# A nanobody against a Thermincola monooxygenase

Target, an antibiotic biosynthesis monooxygenase from Thermincola: MIISIGRLVFKPGMEAKGLETVFENSALGAEQKGCLEATVLQNLDNPAEVLLISKWQDQVSYSNAITNLKRDPKARRLFLKVLPQLEKQPTYASYKILPT

Starting nanobody: EVQLVESGGGLVQPGGSLRLSCAASGVTSRVLLMGWFRQAPGKGREFVATHEVVGGGYRTNYADSVKGRFTISRDNAGNSVYLQMNSLRAEDTAVYYCLFMLDTDSVRSSDWTYWGQGTQVTVSS

The starting binder sat against a helical face of the target, where basic Lys70, Arg71 and Arg76 lay among Tyr62, Ile66, Pro73, Phe79 and Leu80. Numbering is sequential along each chain and follows no antibody scheme. All structures and binding effects were evaluated by computer, and none was measured. Each mutant was built from the best design so far, called the parent, and compared with it.

## The binder's loops on the helical face

Following lysine in place of Leu99 and phenylalanine in place of Trp112, both in CDR3, the complex showed severely impaired predicted binding. Leu99 had grazed target Leu80, and Trp112 had rested on target Lys70 and Phe79. The mutant had no reliable pose. A charge beside a nonpolar residue or a smaller ring could each have been responsible.

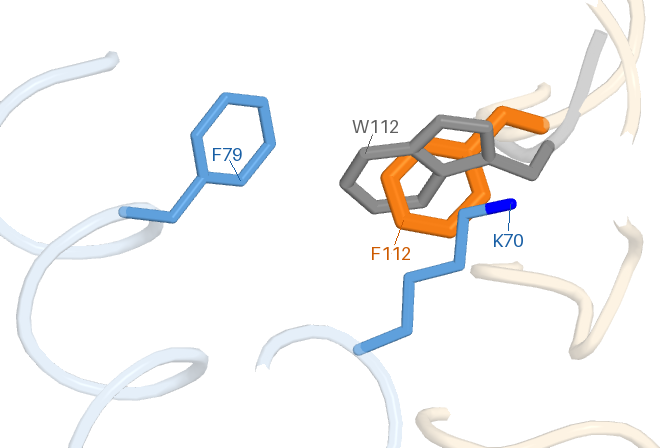
Phenylalanine (orange) in place of Trp112 (gray), overlaid on the parent's pose, with target Lys70 and Phe79 (blue). These views use one predicted model apiece and draw its polar contacts as dashes; some don't hold up in repeat predictions, and the text doesn't count them.

The way I saw it, aspartate in place of Leu32 with tryptophan in place of Ser106 was a large loss for predicted binding. Leu32, in CDR1, had leaned on target Lys70 and Arg76, while Ser106, in CDR3, had a backbone hydrogen bond to Lys70. No dependable complex emerged. Aspartate matched the local charge but may have lacked the surface to cover those long side chains.

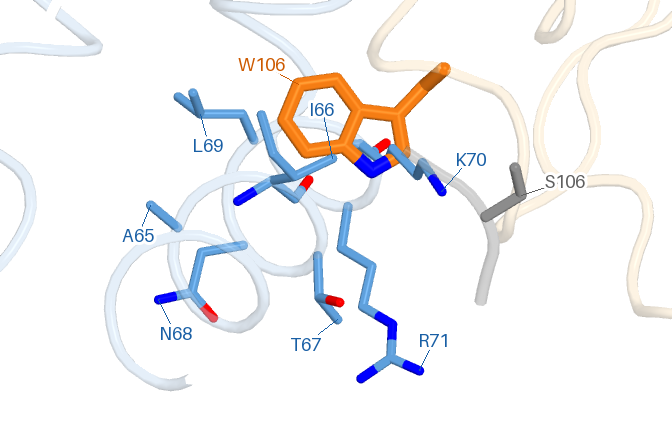
Tryptophan in place of Ser106, overlaid on the parent's pose, near target Ile66, Lys70 and Arg71.

Logged tyrosine in place of Leu33 and glutamate in place of Ser106. Predicted affinity: much worse. Leu33, in CDR1, had touched target Arg76 and Leu80, and Ser106 had bonded to Lys70. The mutant could not be placed with confidence. The ring may have crowded the interface, though the glutamate could not be cleared of blame.

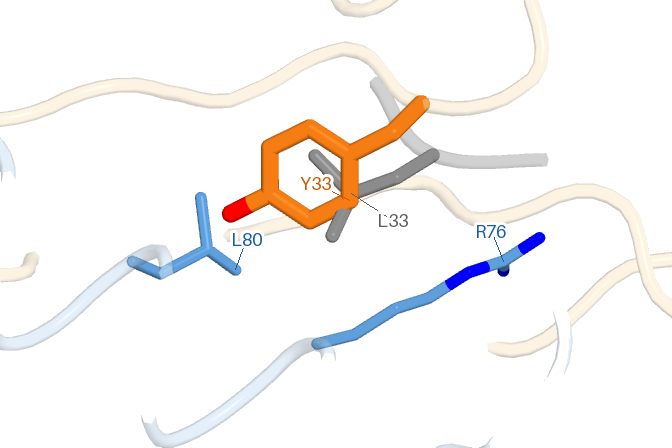
Tyrosine in place of Leu33, with target Arg76 and Leu80.

## Around target Arg71, Arg76 and Leu80

Incorporating glutamate in place of Met101 sharply reduced predicted affinity. This CDR3 methionine had nestled against target Arg76, Phe79 and Leu80, and without it the pose became uncertain. Even with an arginine nearby, burying a carboxylate against so oily a patch was probably too costly.

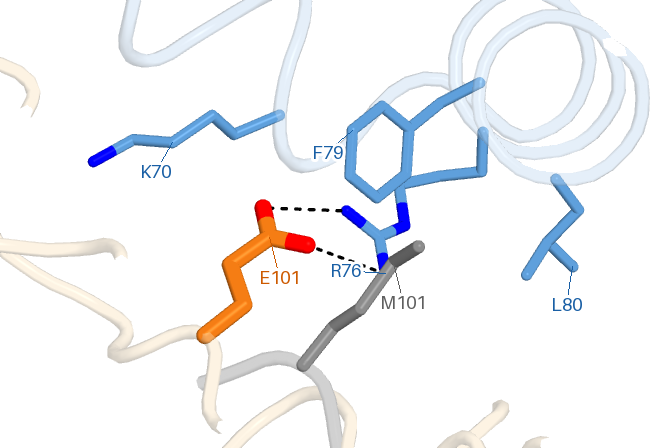
Glutamate in place of Met101, with target Lys70, Arg76, Phe79 and Leu80.

As a result of valine in place of Glu52, much predicted affinity was lost. The CDR2 glutamate had formed a salt bridge with target Arg76, which valine cannot do. No trustworthy pose remained, suggesting that this charge pair helped anchor the binder.

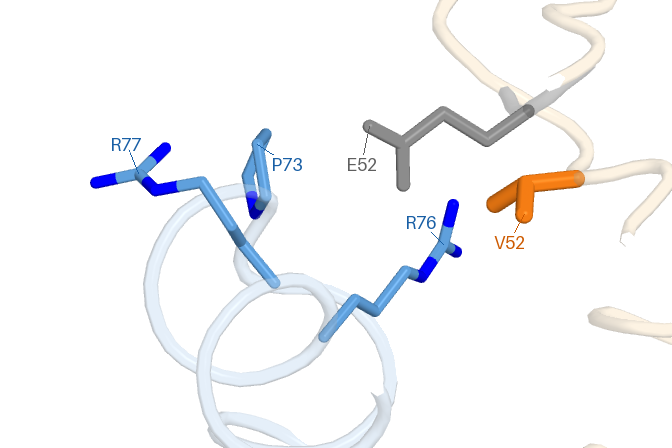
Valine in place of Glu52, with target Pro73, Arg76 and Arg77.

Following tyrosine in place of Asp103 and lysine in place of Ser110, both in CDR3, modelled binding was badly impaired. Asp103 had lain against target Arg71 and formed a salt bridge with it, whereas Ser110 had no lasting partner. The binder's position became unreliable. Together the swaps removed an acid and added a base, plausibly a poor match for this positive surface.

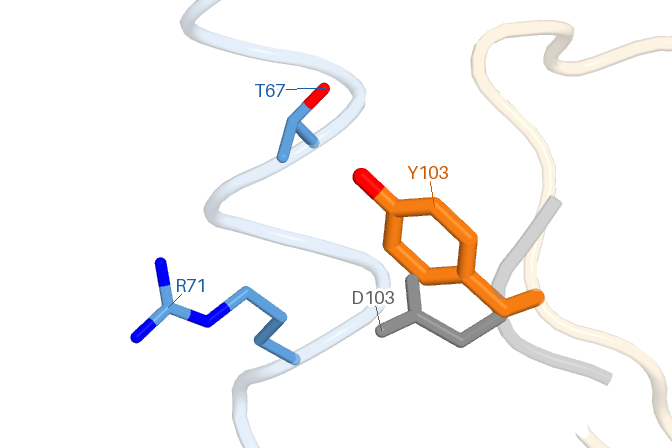
Tyrosine in place of Asp103, with target Thr67 and Arg71.

I read tryptophan in place of Ser106 with glutamine in place of Ser110 as a loss for predicted binding. The backbone bond from position 106 to target Lys70 disappeared, and the indole only brushed Ile66 and Lys70. Gln110 just reached target Tyr92, while binder Val107 slipped off Ile66. Since a pose survived here, Trp106 alone probably did not explain the earlier collapse alongside Asp32.

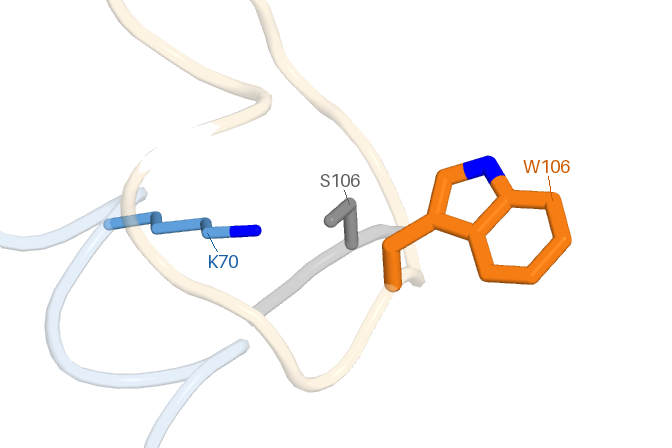
Tryptophan in place of Ser106, with target Lys70.

Logged tryptophan in place of Leu33. Predicted affinity: worsened. The ring kept the contact with target Leu80 but lost Arg76. Binder Leu32 picked up Arg71, while binder Val54 left Pro73. I inferred that the extra bulk shifted the neighbouring loops without improving the fit.

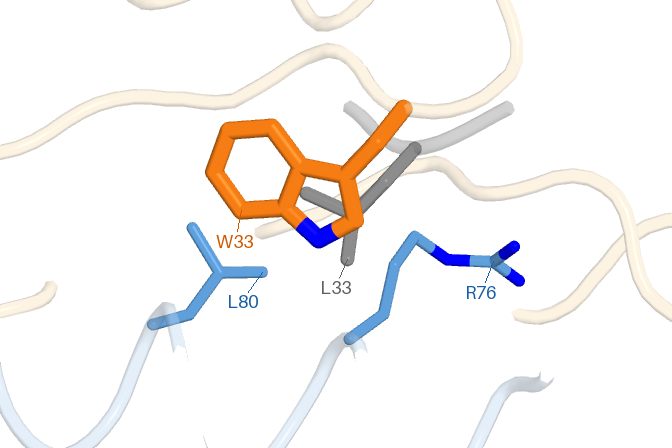
Tryptophan in place of Leu33, with target Arg76 and Leu80.

Incorporating phenylalanine in place of Met101 boosted predicted affinity. The ring retained target Arg76, Phe79 and Leu80 and also reached Lys70. On the binder, Asp103 gained a salt bridge to Lys70, Leu32 met Arg71, Leu99 settled on Leu80, and Arg30 no longer sat near the like-charged Arg71. In exchange, framework Phe37 left Leu80 and Ser106 lost its backbone bond. A flat, rigid ring seemed to fill this hydrophobic patch better than a flexible chain. This mutant became the parent.

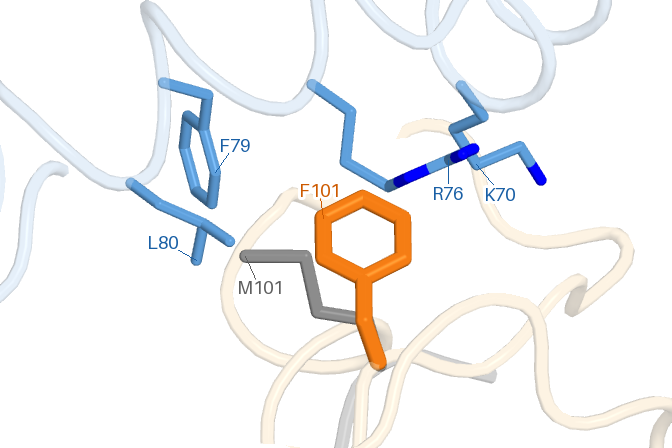
Phenylalanine in place of Met101, with target Lys70, Arg76, Phe79 and Leu80.

## CDR3 and its neighbouring loops

As a result of tyrosine in place of Arg108, predicted affinity was lost. The CDR3 arginine had no regular partner, and the tyrosine lay against Tyr92 on a target strand. Binder Phe37 and Ser106 recovered their contacts and Trp115 met target Leu83, but the Asp103 bridge to Lys70 went, as did the packing of Leu99 on Leu80 and Ser109 on Phe79. In this parent, reaching Tyr92 apparently came at the expense of the loop's other contacts.

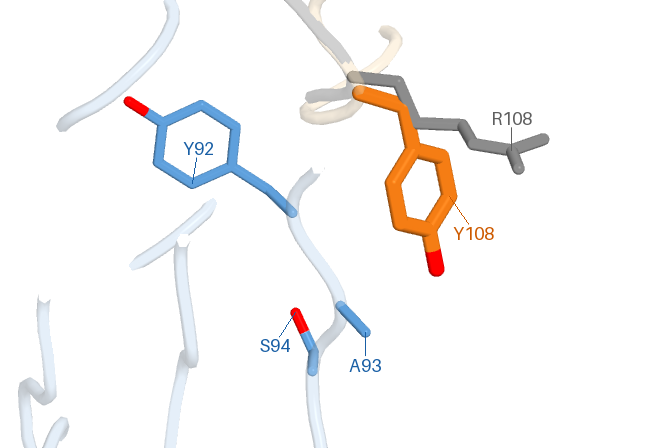
Tyrosine in place of Arg108, with target Tyr92, Ala93 and Ser94.

Following tyrosine in place of Leu32 and methionine in place of Asp105, predicted binding was heavily impaired. Leu32 had fitted against target Lys70, Arg71 and Arg76, while Asp105, in CDR3, had only skimmed Lys70. No credible pose was found. Crowding at position 32 or the loss of a negative charge could have explained it.

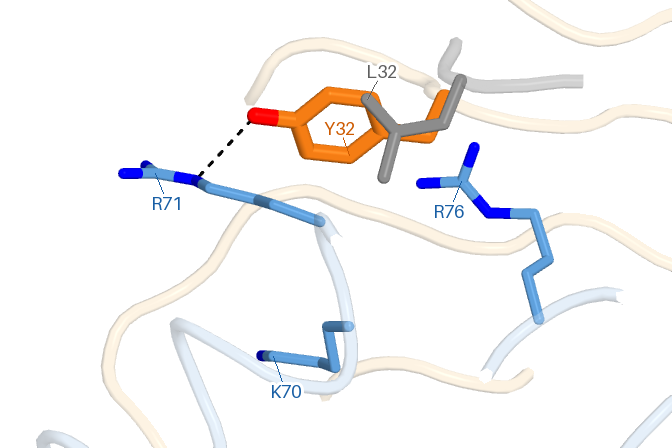
Tyrosine in place of Leu32, with target Lys70, Arg71 and Arg76.

To my eye, tyrosine in place of Val53 with leucine in place of Ser106 was a loss for modelled binding. Position 53, in CDR2, kept its backbone bond to target Arg76, and its ring added no contact. Leu106 restored the backbone bond to Lys70, and binder Phe37, Thr113 and Trp115 gained packing. However, binder Phe101 and Asp103 both lost Lys70, and Leu99 left Leu80, which may have outweighed those gains.

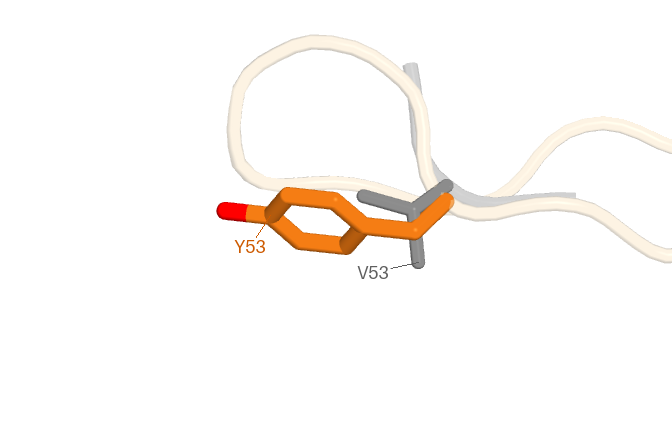
Tyrosine in place of Val53, with no target residue near enough to draw.

Logged tyrosine in place of Trp112 and asparagine in place of Thr113. Predicted affinity: lower. Trp112 had spanned target Ile66, Lys70 and Phe79, but tyrosine held only Lys70. Asn113 sat more firmly on Phe79 than the threonine had. Binder Ser106 bonded to Lys70 and Trp115 touched Leu83, yet Asp103 lost its Lys70 bridge. The smaller ring was a plausible cause, though it was not tested alone.

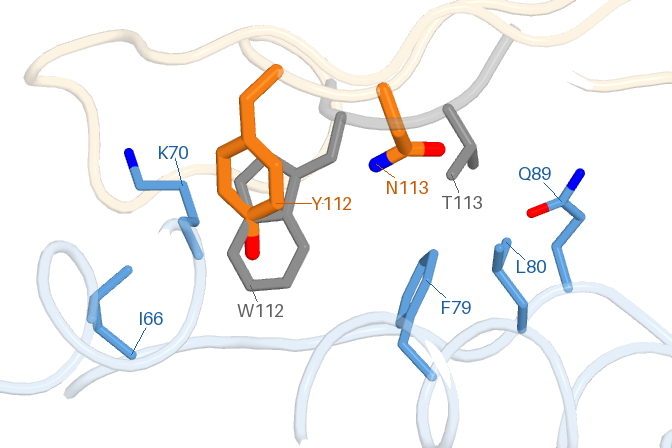
Tyrosine in place of Trp112 and asparagine in place of Thr113, with target Ile66, Lys70, Phe79, Leu80 and Gln89.

Incorporating glycine in place of Leu32 and methionine in place of Phe101 greatly reduced predicted affinity. Between them, the old side chains had covered target Lys70, Arg71, Arg76, Phe79 and Leu80. The mutant had no well-defined pose, probably because so much packing surface was removed at once.

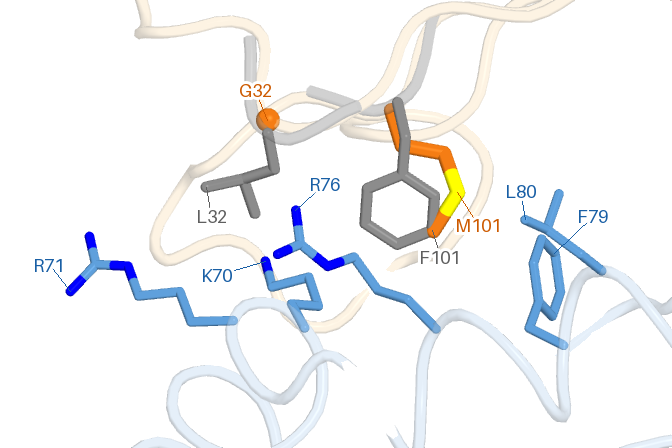
Glycine in place of Leu32 and methionine in place of Phe101, with target Lys70, Arg71, Arg76, Phe79 and Leu80.

## From target Arg76 across to Tyr92

As a result of aspartate in place of Glu52 and proline in place of Ser109, predicted affinity was gained. Glu52 had by now paired with target Arg76 and Arg77, and the shorter acid kept only Arg76. Pro109 retained the serine's contact with Phe79 and added Tyr92, while binder Trp112 came off Phe79. Proline packs well against aromatic rings and may have stiffened CDR3, but neither swap could be credited separately. Both were carried into the new parent.

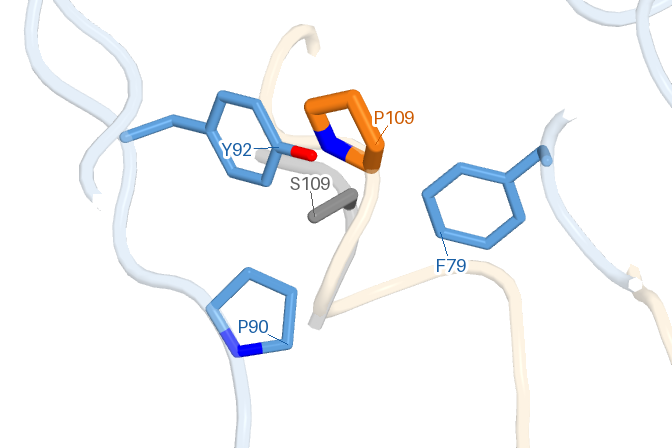
Proline in place of Ser109, with target Phe79, Pro90 and Tyr92.

Following tyrosine in place of Arg108 and threonine in place of Ser110, the complex showed improved predicted binding. Arg108 had scarcely reached target Tyr92. Tyr108 lay along Tyr92, Ala93 and Ser94, hydrogen bonding to both the backbone and side chain of Ser94. Thr110 kept the serine's contact with Gln89 and added Pro90 and Tyr92. Since the same tyrosine had fared worse earlier, I inferred that it needed the changed surroundings, perhaps Pro109 or Thr110, to sit well. This mutant became the parent.

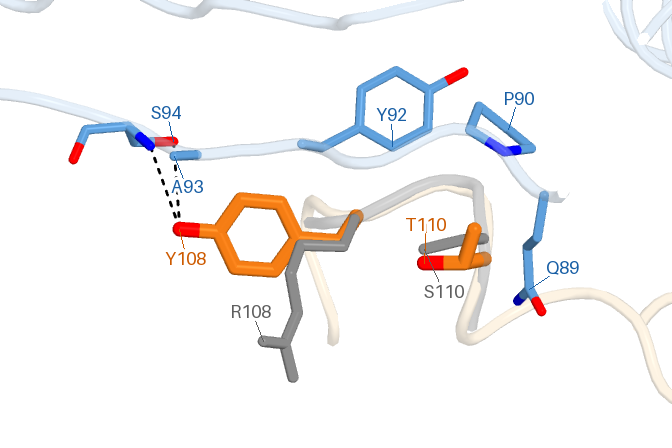
Tyrosine in place of Arg108 and threonine in place of Ser110, with target Gln89, Pro90, Tyr92, Ala93 and Ser94.

As I saw it, asparagine in place of Leu33 with serine in place of Thr113 was a loss for predicted binding. Asn33 traded packing on target Leu80 for a hydrogen bond to Arg76, and Ser113 loosened the threonine's hold on Phe79. Binder Trp115 gained Leu83. Both swaps removed nonpolar surface, and the new contacts apparently did not compensate.

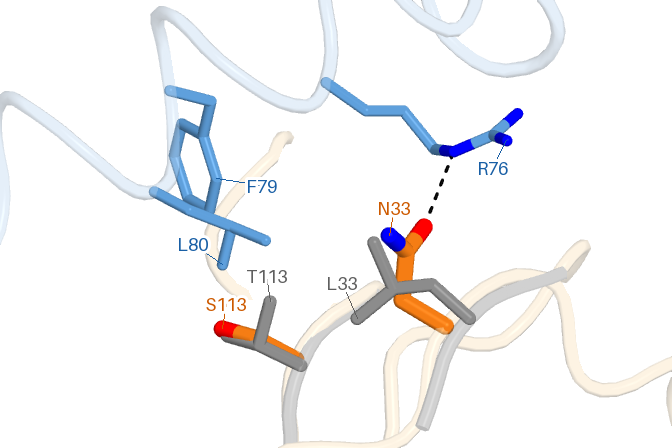
Asparagine in place of Leu33 and serine in place of Thr113, with target Arg76, Phe79 and Leu80.

Logged methionine in place of Phe101. Predicted affinity: far worse. Methionine kept target Arg76 and Phe79 but exchanged Lys70 for Leu80. On the binder, Leu33 and Phe37 regained contacts, but Thr110 lost Pro90 and Tyr92, Trp112 lost Ile66, and Arg59 came near the like-charged Arg77. The ring appeared to support the seating of CDR3 well beyond its own contacts.

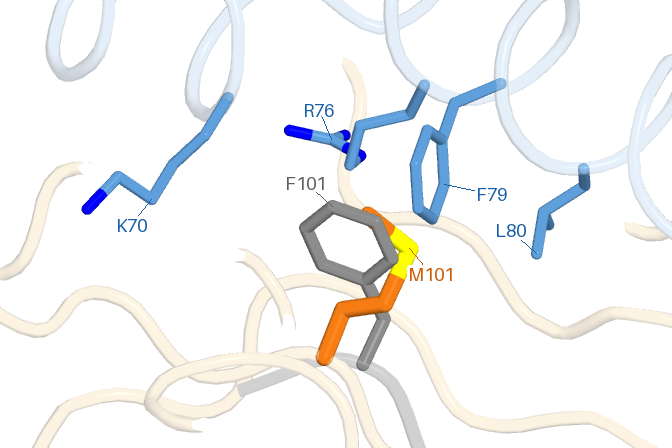
Methionine in place of Phe101, with target Lys70, Arg76, Phe79 and Leu80.

Incorporating serine in place of Tyr108 reduced predicted affinity. Serine made only a glancing contact with target Tyr92, giving up the packing along the strand and the hydrogen bonds to Ser94. This lone swap supported a contribution from the tyrosine itself, whose reach a small hydroxyl side chain evidently could not match.

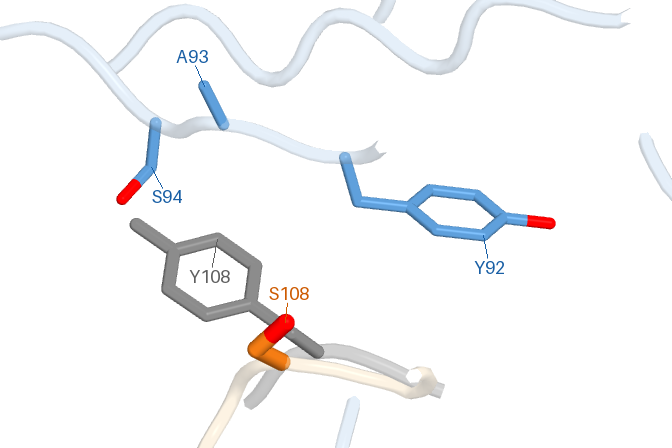
Serine in place of Tyr108, with target Tyr92, Ala93 and Ser94.

## The whole interface

The best design carried Asp52, Phe101, Tyr108, Pro109 and Thr110. Its predicted binding was far better than that of the starting nanobody, and its interface was modelled with confidence.

Final nanobody: EVQLVESGGGLVQPGGSLRLSCAASGVTSRVLLMGWFRQAPGKGREFVATHDVVGGGYRTNYADSVKGRFTISRDNAGNSVYLQMNSLRAEDTAVYYCLFFLDTDSVYPTDWTYWGQGTQVTVSS

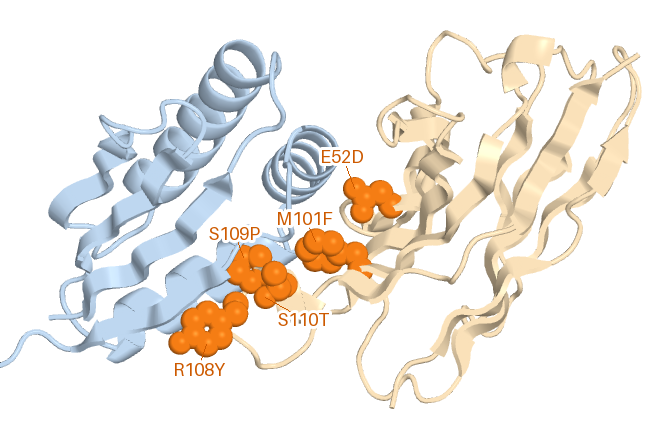
The final complex, with the target pale blue, the binder pale orange and side chains that differ from the start as orange spheres.

The predictions favored a nonpolar core flanked by acids. At its centre was phenylalanine at binder position 101, against target Lys70, Arg76 and Phe79. Leucines at 32, 33 and 99 covered the basic side chains and Leu80, while Trp112 and Val107 covered Ile66. Acids at binder positions 52 and 103 paired with target Arg76 and with Lys70 and Arg71, respectively. Along the target's strand and adjoining loop, the favored arrangement was Tyr108 together with Pro109 and Thr110.

The predictions argued against charge or methionine at binder position 101, loss of the acid at 52, tryptophan at 33, and tyrosine at 108 without its accompanying swaps. Replacing Leu32, Leu99, Asp103, Ser106 or Trp112 also fared poorly, though only in paired swaps, so those cautions were less certain.